# Fitting a nanobody to the helices of a Paramecium cyclin

A surface that mixes charged and oily side chains poses an awkward chemical problem. Covering hydrocarbon is generally favorable, but covering a charge strips away its water, a cost that only a well-placed polar partner repays. The site on this target, a cyclin from Paramecium, was such a surface: mostly helical, with acidic residues and an arginine lying among tyrosines, leucines and isoleucines.

Target sequence: MQPINQLLLTIAKILEEILQETDPLSLQQASPFHTQRTPSISIENYIQRIAKYAHCNSVCFVFALIYLDKIQEMHQNVVLNSNCIHRFMIVSIMVAIKYYDDEYYKNEYYAKVGGLSLKEINQLEKEFLNMLNYELFIQKEVFEVYEERLKQYEVIEI

Starting nanobody sequence: EVQLLESGGGEVQPGGSLRLSCAASGFTLSRKDMSWYRQAPGKQREWVSTIYMGGDTEYAESVKGRFTISRDNAKNTLYLQMSSLRAEDTAVYYCATSRTFPSLGGDPKGMNYWGQGTLVTVKP

Structure prediction before any mutation:
């Protein structure tokens, strides 16, 4: 596992590139994660805020990326763009923490970290789990693929 | 805006060669797993080959040793060099990639971005 600061930067860059692909698309249907306004905080600063306050194992950020990819594969109509990525990020990381980490906070805490109300994060958690068909287990082999690909991404960027 | 544009298809005799190109825009090709698929008349679209972000390649058994996938990162272009062509290689060829971080080859349902295709016809 690469150092946490490098991991967060790499994930933020990956997500920013996805947004460059998806933001130009004409999105006619929104999910509960989509908002009318793009948040002013950058992806990088948002993930760093989550990492600072969530006090979680760094592998949870890799699991969150895997969950986001699974959702995109399973739901072609759900497009990750600037209007939804922040809400997807906080919820995916929270779900990863609750499933894989030994200790975690109540949803109200993660709501404050993510800039959401408790009502909003509870609704989004329910929707997120439904989109994944409650299949949260990640095979070791899948995780190892993502670790290797994250390293490869860093080398190409440098 | 993501666009993929295939070219280089045409008619060829058995045993001949063709080089297909896929010009990509709207994303950096070297940071994606890029794949070729093909669809023969009356058949399902099938995976042909993938070049991974790191440069490793994979091929369907039916084309191993005859097809070579490559890319030119400076031109943002994917290639498929086809040799020893057979009648069963007749198909529309598509380049594809996905929005997911790994775009592993295989099931076409996992791909989000498709070109319009280029027809390859190997005469009997």
């Amino acid at each position: 596992m690469q150092p946490i600061n490098q991991l967060l930067l790499t994930i933020a860059k990956i997500l920013e590139e996805i947004l460059q692909e998806t933001d130009p698309l004409s999105l006619q249907q929104a999910s509960p994660f989509h908002t009318q306004r793009t948040p002013s905080i950058s992806i990088e600063n948002y993930i760093q805020r989550i990492a600072k306050y969530a006090h979680c194992n760094s592998v949870c950020f890799v699991f969150a990326l895997i969950y986001l990819d699974k959702i995109q594969e399973m739901h072609q109509n759900v497009v990750l763009n600037s209007n939804c990525i922040h809400r997807f990020m906080i919820v995916s990381i929270m779900v990863a923490i609750k499933y894989y980490d030994d200790e975690y906070y109540k949803n109200e805490y993660y709501a404050k970290v993510g800039g959401l109300s408790l009502k909003e994060i509870n609704q989004l958690e329910k929707e997120f789990l439904n989109m994944l068909n409650y299949e949260l287990f990640i095979q070791k082999e899948v995780f190892e693929v993502y670790e290797e690909r994250l390293k490869q991404y860093e080398v190409i960027e440098i | 805006e993501v666009q993929l544009l295939e070219s280089g298809g045409g008619e060829v005799q058995p045993g001949g060669s063709l080089r297909l190109s896929c010009a990509a825009s709207g994303f950096t090709l070297s940071r994606k797993d890029m794949s070729w698929y093909r669809q023969a008349p009356g058949k399902q679209r099938e995976w042909v080959s993938t070049i991974y972000m790191g440069g490793d390649t994979e091929y369907a058994e039916s084309v191993k040793g005859r097809f070579t996938i490559s890319r030119d990162n400076a031109k943002n272009t994917l290639y498929l060099q086809m040799s020893s062509l057979r009648a069963e290689d007749t198909a529309v060829y598509y380049c594809a990639t996905s929005r997911t971080f790994p775009s592993l080859g295989g099931d076409p349902k996992g791909m989000n971005y498709w070109g319009q295709g280029t027809l390859v016809t190997v005469k009997p």

Every structure and binding effect described here was a computational prediction, and none was measured. Residues are numbered sequentially along each chain, without an antibody numbering scheme.

At the start, the binder's CDR1 loop met the target's Glu17, Glu21, Arg149 and Glu157 with opposite charges. CDR2 lay against the helix bearing target Tyr153, while CDR3 reached both that helix and the region from target Asp69 to Gln76.

## 1. Binder position 101

With tyrosine in place of Phe101, binding was expected to decrease relative to the starting design. This CDR3 phenylalanine had nestled among target Ile14, Tyr146, Arg149, Leu150 and Tyr153, with its backbone hydrogen-bonded to target Asp69. Tyrosine only grazed target Ile18, Asp69 and Gln72. The pose shifted, and binder Tyr113 lost its hydrogen bond to target Glu21. The largely hydrophobic pocket probably had no room or no partner for the added hydroxyl.

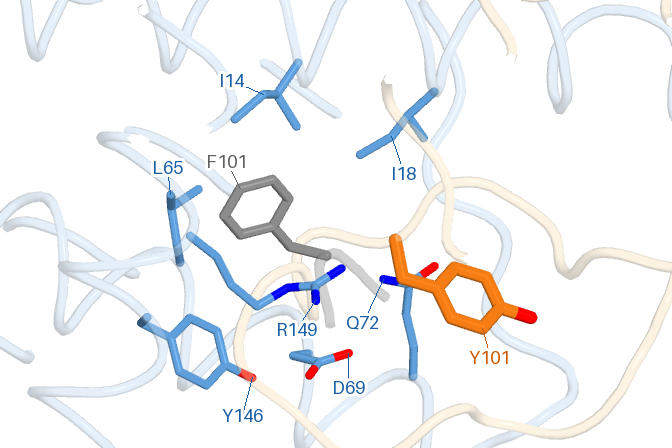
Tyrosine (new side chain, orange) in place of Phe101 (old side chain, gray), with target residues in blue, including Ile14, Asp69, Tyr146 and Arg149. Here and below, any dashes link polar atoms that lie close in one sampled model; some don't hold up in repeat predictions, and the text doesn't count them.

## 2. Binder position 33

Carrying tryptophan in place of Asp33, the modelled complex appeared far less stable than the starting one. The CDR1 aspartate had formed a salt bridge with target Arg149. The variant could not be placed reliably, so its contacts were unknown, but a bulky, neutral indole could not have supplied the same charge pairing.

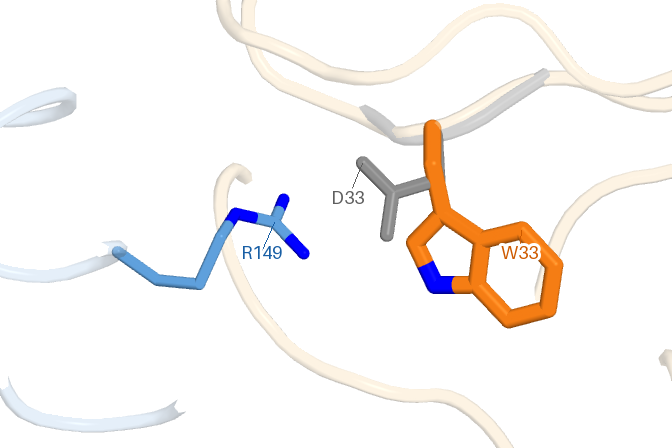
Tryptophan in place of Asp33, laid onto the earlier design's pose, with target Arg149.

## 3. Binder position 113

Lysine in place of Tyr113 was predicted to leave the binder far less able to bind than the starting design. The CDR3 tyrosine had rested against target Glu21 and hydrogen-bonded to it. A lysine near a glutamate might look attractive, yet no dependable binding geometry emerged. A flexible chain was perhaps a poor replacement for the ring's packing surface.

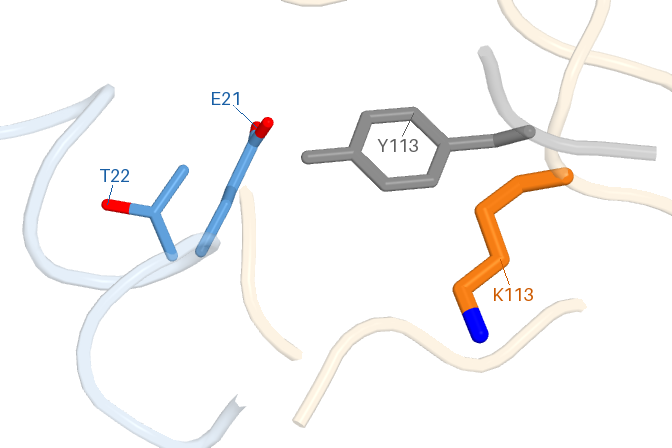
Lysine in place of Tyr113, with target Glu21 and Thr22.

## 4. Binder positions 99 and 109

When tryptophan in place of Arg99 and serine in place of Lys109 were introduced into the starting design, predicted binding declined sharply. In CDR3, Arg99 had lightly brushed a target patch including Glu21, Thr22, Leu25 and Val79, and the backbone of Lys109 had hydrogen-bonded to target Gln76. The variant's position on the target was uncertain, and neither substitution could be blamed alone.

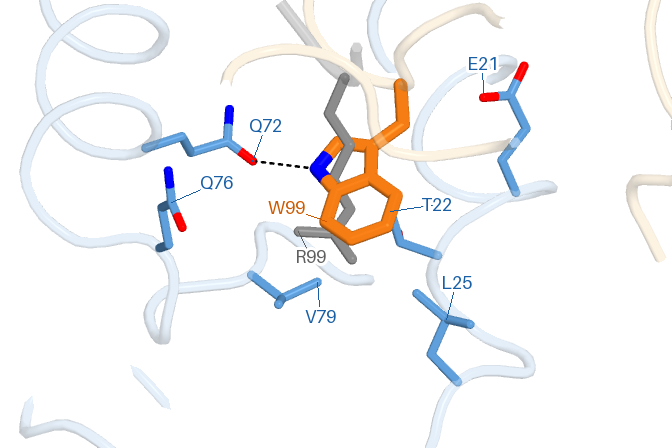
Tryptophan in place of Arg99, with target Glu21, Thr22, Leu25, Gln72, Gln76 and Val79.

## 5. Binder positions 33 and 103

With glutamate in place of Asp33 and glutamine in place of Ser103, the binder was predicted to bind far less tightly than the starting design. Both original residues had faced target Arg149, the aspartate in a salt bridge and the CDR3 serine in glancing contact. No trustworthy pose remained. Glutamate kept the charge but added a methylene, so reach may have mattered, although the glutamine could equally have been responsible.

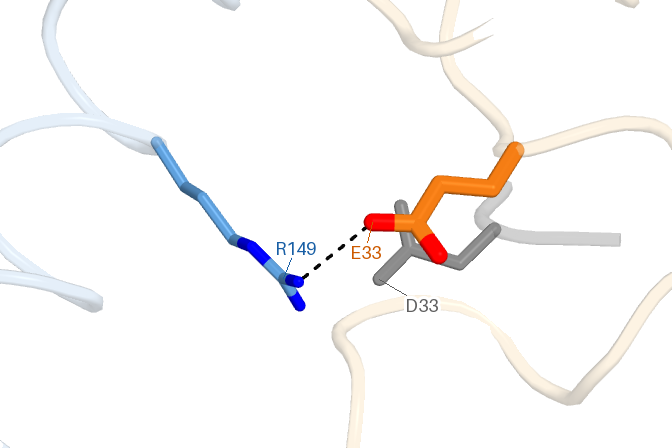
Glutamate in place of Asp33, with target Arg149.

## 6. Binder position 32

Once histidine stood in place of Lys32, binding was expected to fall far below that of the starting design. The CDR1 lysine had made a salt bridge with target Glu21, whereas the variant found no well-defined placement. Histidine, shorter and mostly uncharged at neutral pH, probably could not sustain that pairing.

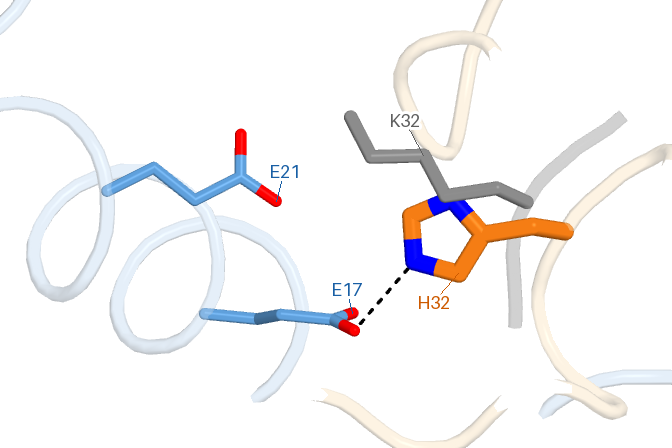
Histidine in place of Lys32, with target Glu17 and Glu21.

## 7. Binder position 99

Carrying histidine in place of Arg99, the computed complex appeared less stable than the starting one. Where arginine had only skimmed the surface, histidine pressed against target Thr22 and Val79 and hydrogen-bonded to Gln72, which binder Thr100 now also contacted. However, binder Arg31 lost its salt bridge to target Glu157, and binder Tyr113 lost its packing and hydrogen bond with target Glu21. The losses elsewhere seemed to outweigh the closer local fit.

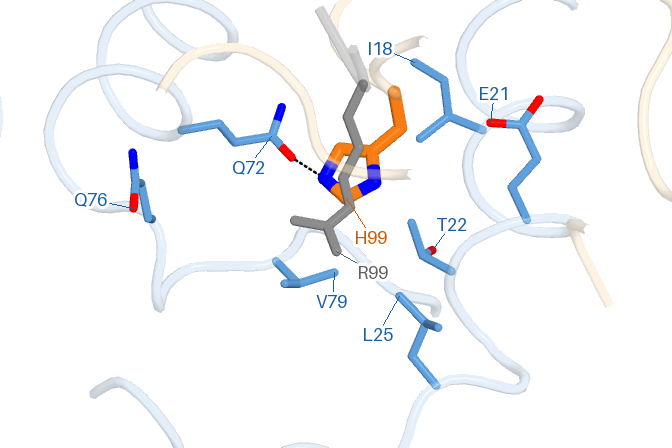
Histidine in place of Arg99, with target residues including Glu21, Thr22, Gln72 and Val79.

## 8. Binder position 100

Glycine in place of Thr100 was predicted to leave the binder less able to bind than the starting design. Threonine had leaned on target Asp69, while glycine made no lasting contact. Binder Pro102 gained packing against target Arg149, but binder Phe101 parted from target Tyr153, and the polar links from binder Arg31 to target Glu157 and binder Tyr113 to target Glu21 disappeared. Glycine's backbone freedom may have loosened CDR3.

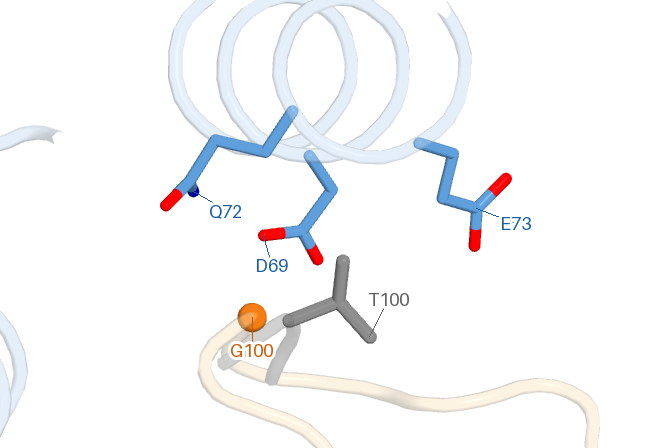
Glycine in place of Thr100, with target Asp69, Gln72 and Glu73.

## 9. Binder position 33

When tyrosine was introduced in place of Asp33, predicted binding declined steeply from that of the starting design. The charge that had paired with target Arg149 was gone, and no credible pose was found. Every replacement tried here was larger than aspartate, which suggested a preference for a short acid, though glutamate had not been tested alone.

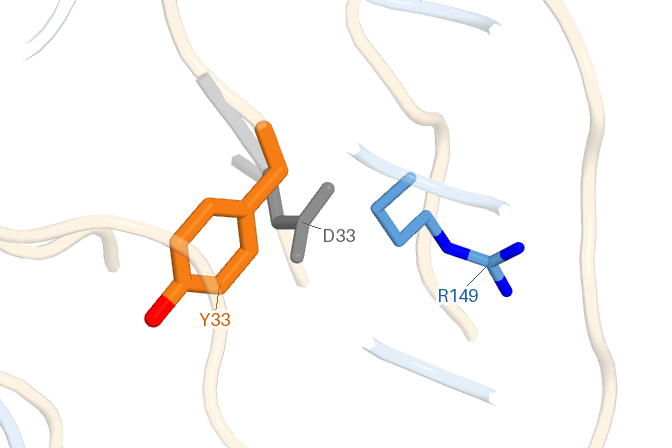
Tyrosine in place of Asp33, with target Arg149.

## 10. Binder positions 31 and 112

With serine in place of Arg31 and aspartate in place of Asn112, the modelled binder appeared to bind far less tightly than the starting design. In CDR1, Arg31 had formed salt bridges with target Glu17 and Glu157 and lain against Tyr153 and Ile156. In CDR3, Asn112 had hydrogen-bonded to target Gln76. The variant's geometry was unresolved. Making the binder more negative beside an acidic surface plausibly hurt, but the substitutions' effects could not be separated.

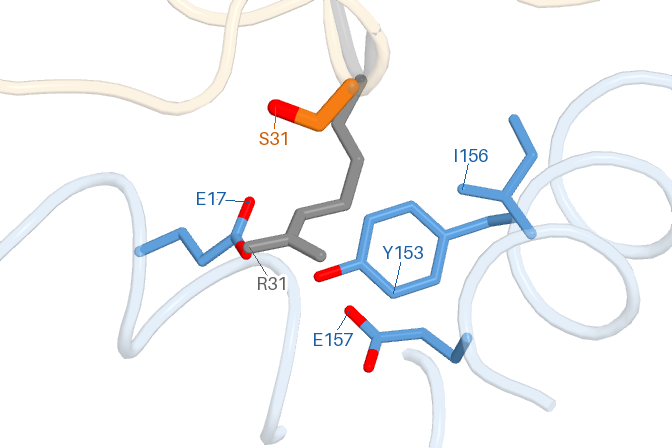
Serine in place of Arg31, laid onto the earlier design's pose, with target Glu17, Tyr153, Ile156 and Glu157.

## 11. Binder position 27

Once tyrosine stood in place of Phe27, binding was expected to decrease, leaving the starting sequence as the best design so far. The CDR1 phenylalanine had packed against target Glu21, which tyrosine scarcely reached. New contacts from binder Thr28 and Arg31 to target Ile158 apparently did not compensate. Accommodating the hydroxyl may have displaced the ring.

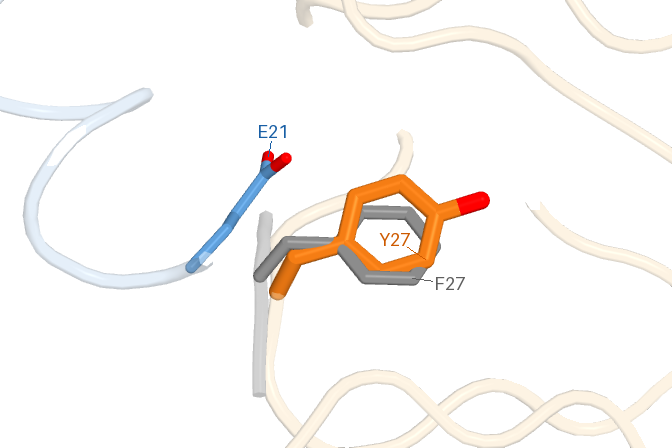
Tyrosine in place of Phe27, with target Glu21.

## 12. Binder position 102

Carrying leucine in place of Pro102, the modelled complex appeared more stable than the starting one, and this became the best design so far. The CDR3 proline had contacted target Tyr146. Leucine extended that packing to target Val145 and Arg149, and its backbone hydrogen-bonded to target Asp69. Proline lacks an amide hydrogen, so the substitution probably helped by supplying a backbone donor as well as hydrophobic surface. The gain came despite the loss of binder Tyr113's hydrogen bond to target Glu21.

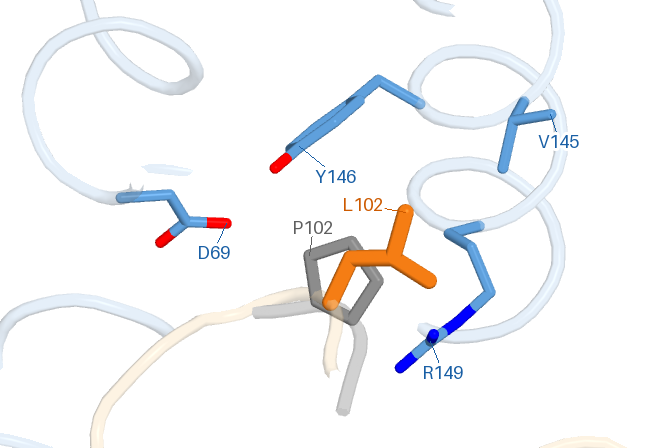
Leucine in place of Pro102, with target Asp69, Val145, Tyr146 and Arg149.

## 13. Binder position 53

Leucine in place of Met53 was predicted to leave the binder better able to bind than the best design so far, and it was kept alongside Leu102. This CDR2 position retained its packing with target Arg149, Tyr153 and Ile156 but let go of Gln152. Binder Tyr52 settled against target Arg149, while binder Phe101 lost a backbone hydrogen bond to that arginine. These exchanges did not clearly explain the gain, though the less flexible leucine may have been cheaper to immobilize.

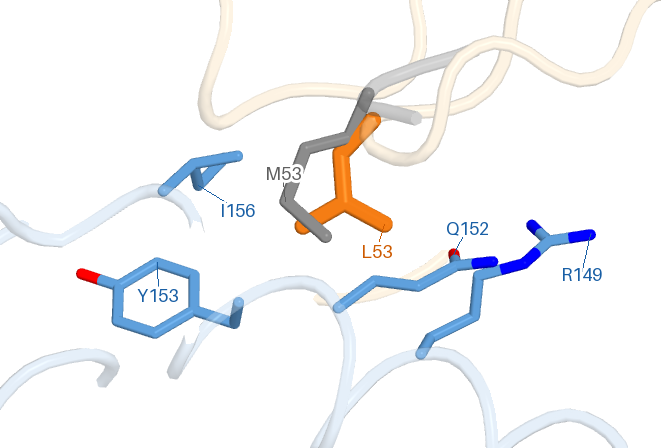
Leucine in place of Met53, with target Arg149, Gln152, Tyr153 and Ile156.

## 14. Binder positions 104 and 107

When arginine in place of Leu104 and asparagine in place of Asp107 entered the best design so far, predicted binding improved, and both were carried forward. In CDR3, leucine had only grazed target Glu73 and Tyr146, and aspartate had held no consistent contact. Now arginine formed a salt bridge with target Glu73, and asparagine hydrogen-bonded to the same residue. Binder Tyr113 also gained packing against target Glu21. Adding a cation and removing an anion probably suited this acidic patch, though the credit belonged to the pair.

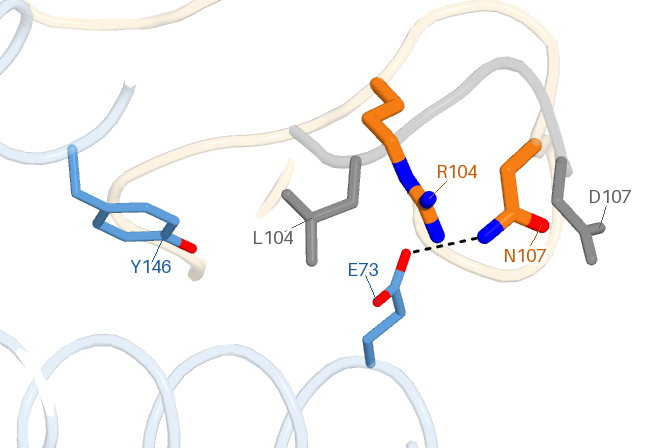
Arginine in place of Leu104 and asparagine in place of Asp107, with target Glu73 and Tyr146.

## 15. Binder position 110

With serine in place of Gly110, the binder was predicted to bind about as tightly as the best design so far, and glycine was retained. Either residue at this CDR3 position made only marginal contact with target Glu73 and Gln76. Binder Asn107 lost its hydrogen bond to target Glu73 without evident cost, suggesting that this bond was not decisive.

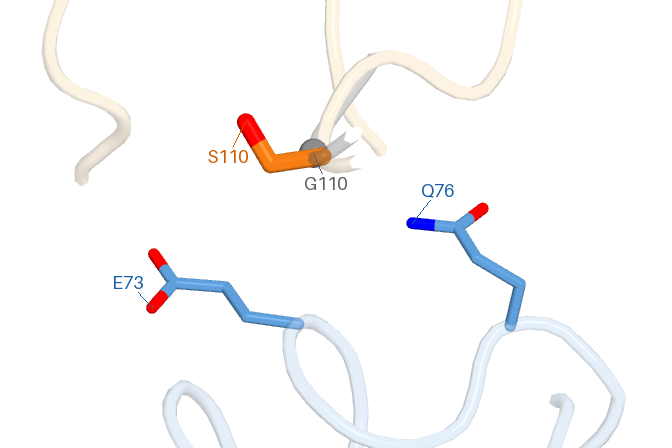
Serine in place of Gly110, with target Glu73 and Gln76.

## 16. Binder positions 102 and 112

Once valine stood in place of Leu102 and histidine in place of Asn112, binding was expected to increase over the best design so far, and both were kept. Valine preserved the backbone hydrogen bond to target Asp69 and the packing with Tyr146 and Arg149, giving up Val145. Histidine exchanged asparagine's hydrogen bond to target Gln76 for packing against target Gln72 and a hydrogen bond to its backbone. The backbone of binder Met111 took up target Gln76, while binder Arg99 lost packing with target Thr22. A closer fit around target Gln72 may have helped, but this round isolated neither substitution.

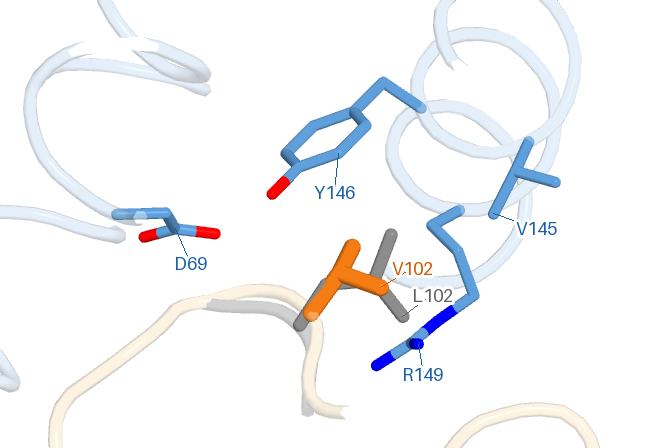
Valine in place of Leu102, with target Asp69, Val145, Tyr146 and Arg149.

## The resulting design

The best design overall came from round 16 and differed from the start by carrying Leu53, Val102, Arg104, Asn107 and His112. It was predicted to bind far better than the starting nanobody, with a confidently modelled interface.

Final nanobody sequence: EVQLLESGGGEVQPGGSLRLSCAASGFTLSRKDMSWYRQAPGKQREWVSTIYLGGDTEYAESVKGRFTISRDNAKNTLYLQMSSLRAEDTAVYYCATSRTFVSRGGNPKGMHYWGQGTLVTVKP

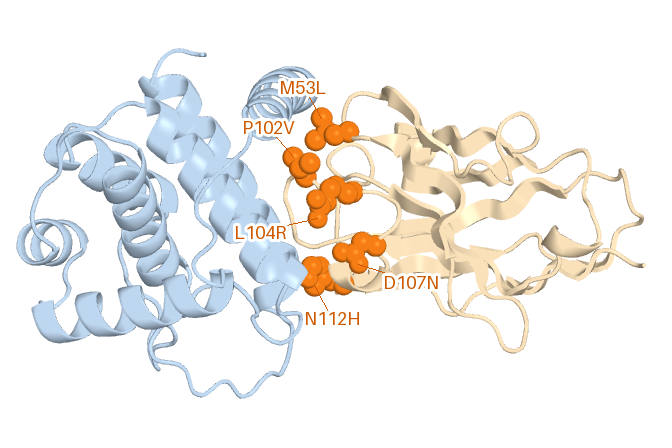
The whole final complex, with the target pale blue, the binder pale orange and the side chains that differ from the start as orange spheres.

## What this target wanted from a binder

The predictions favored a hydrophobic center built on binder Phe101, set among target Ile14, Leu65, Tyr146, Leu150 and Tyr153. Beside it they preferred an aliphatic residue at binder position 102, with a backbone able to bond to target Asp69, and leucine at binder position 53 against target Tyr153 and Ile156.

Around that center they favored matched charges: binder Arg31, Lys32 and Asp33 opposite target Glu17, Glu21 and Arg149, respectively. The rings of binder Phe27 and Tyr113 against target Glu21 were also worth preserving. Binder Arg104 and Asn107 facing target Glu73, and binder His112 against target Gln72, were favored too, though only as parts of paired substitutions.

On the binder, the predictions argued against adding a hydroxyl to Phe27 or Phe101, or placing histidine at 32 or 99, an aromatic ring at 33, glycine at 100 or lysine at 113. They favored leaving CDR1 and Phe101 intact while refining the packing and polar partners around them.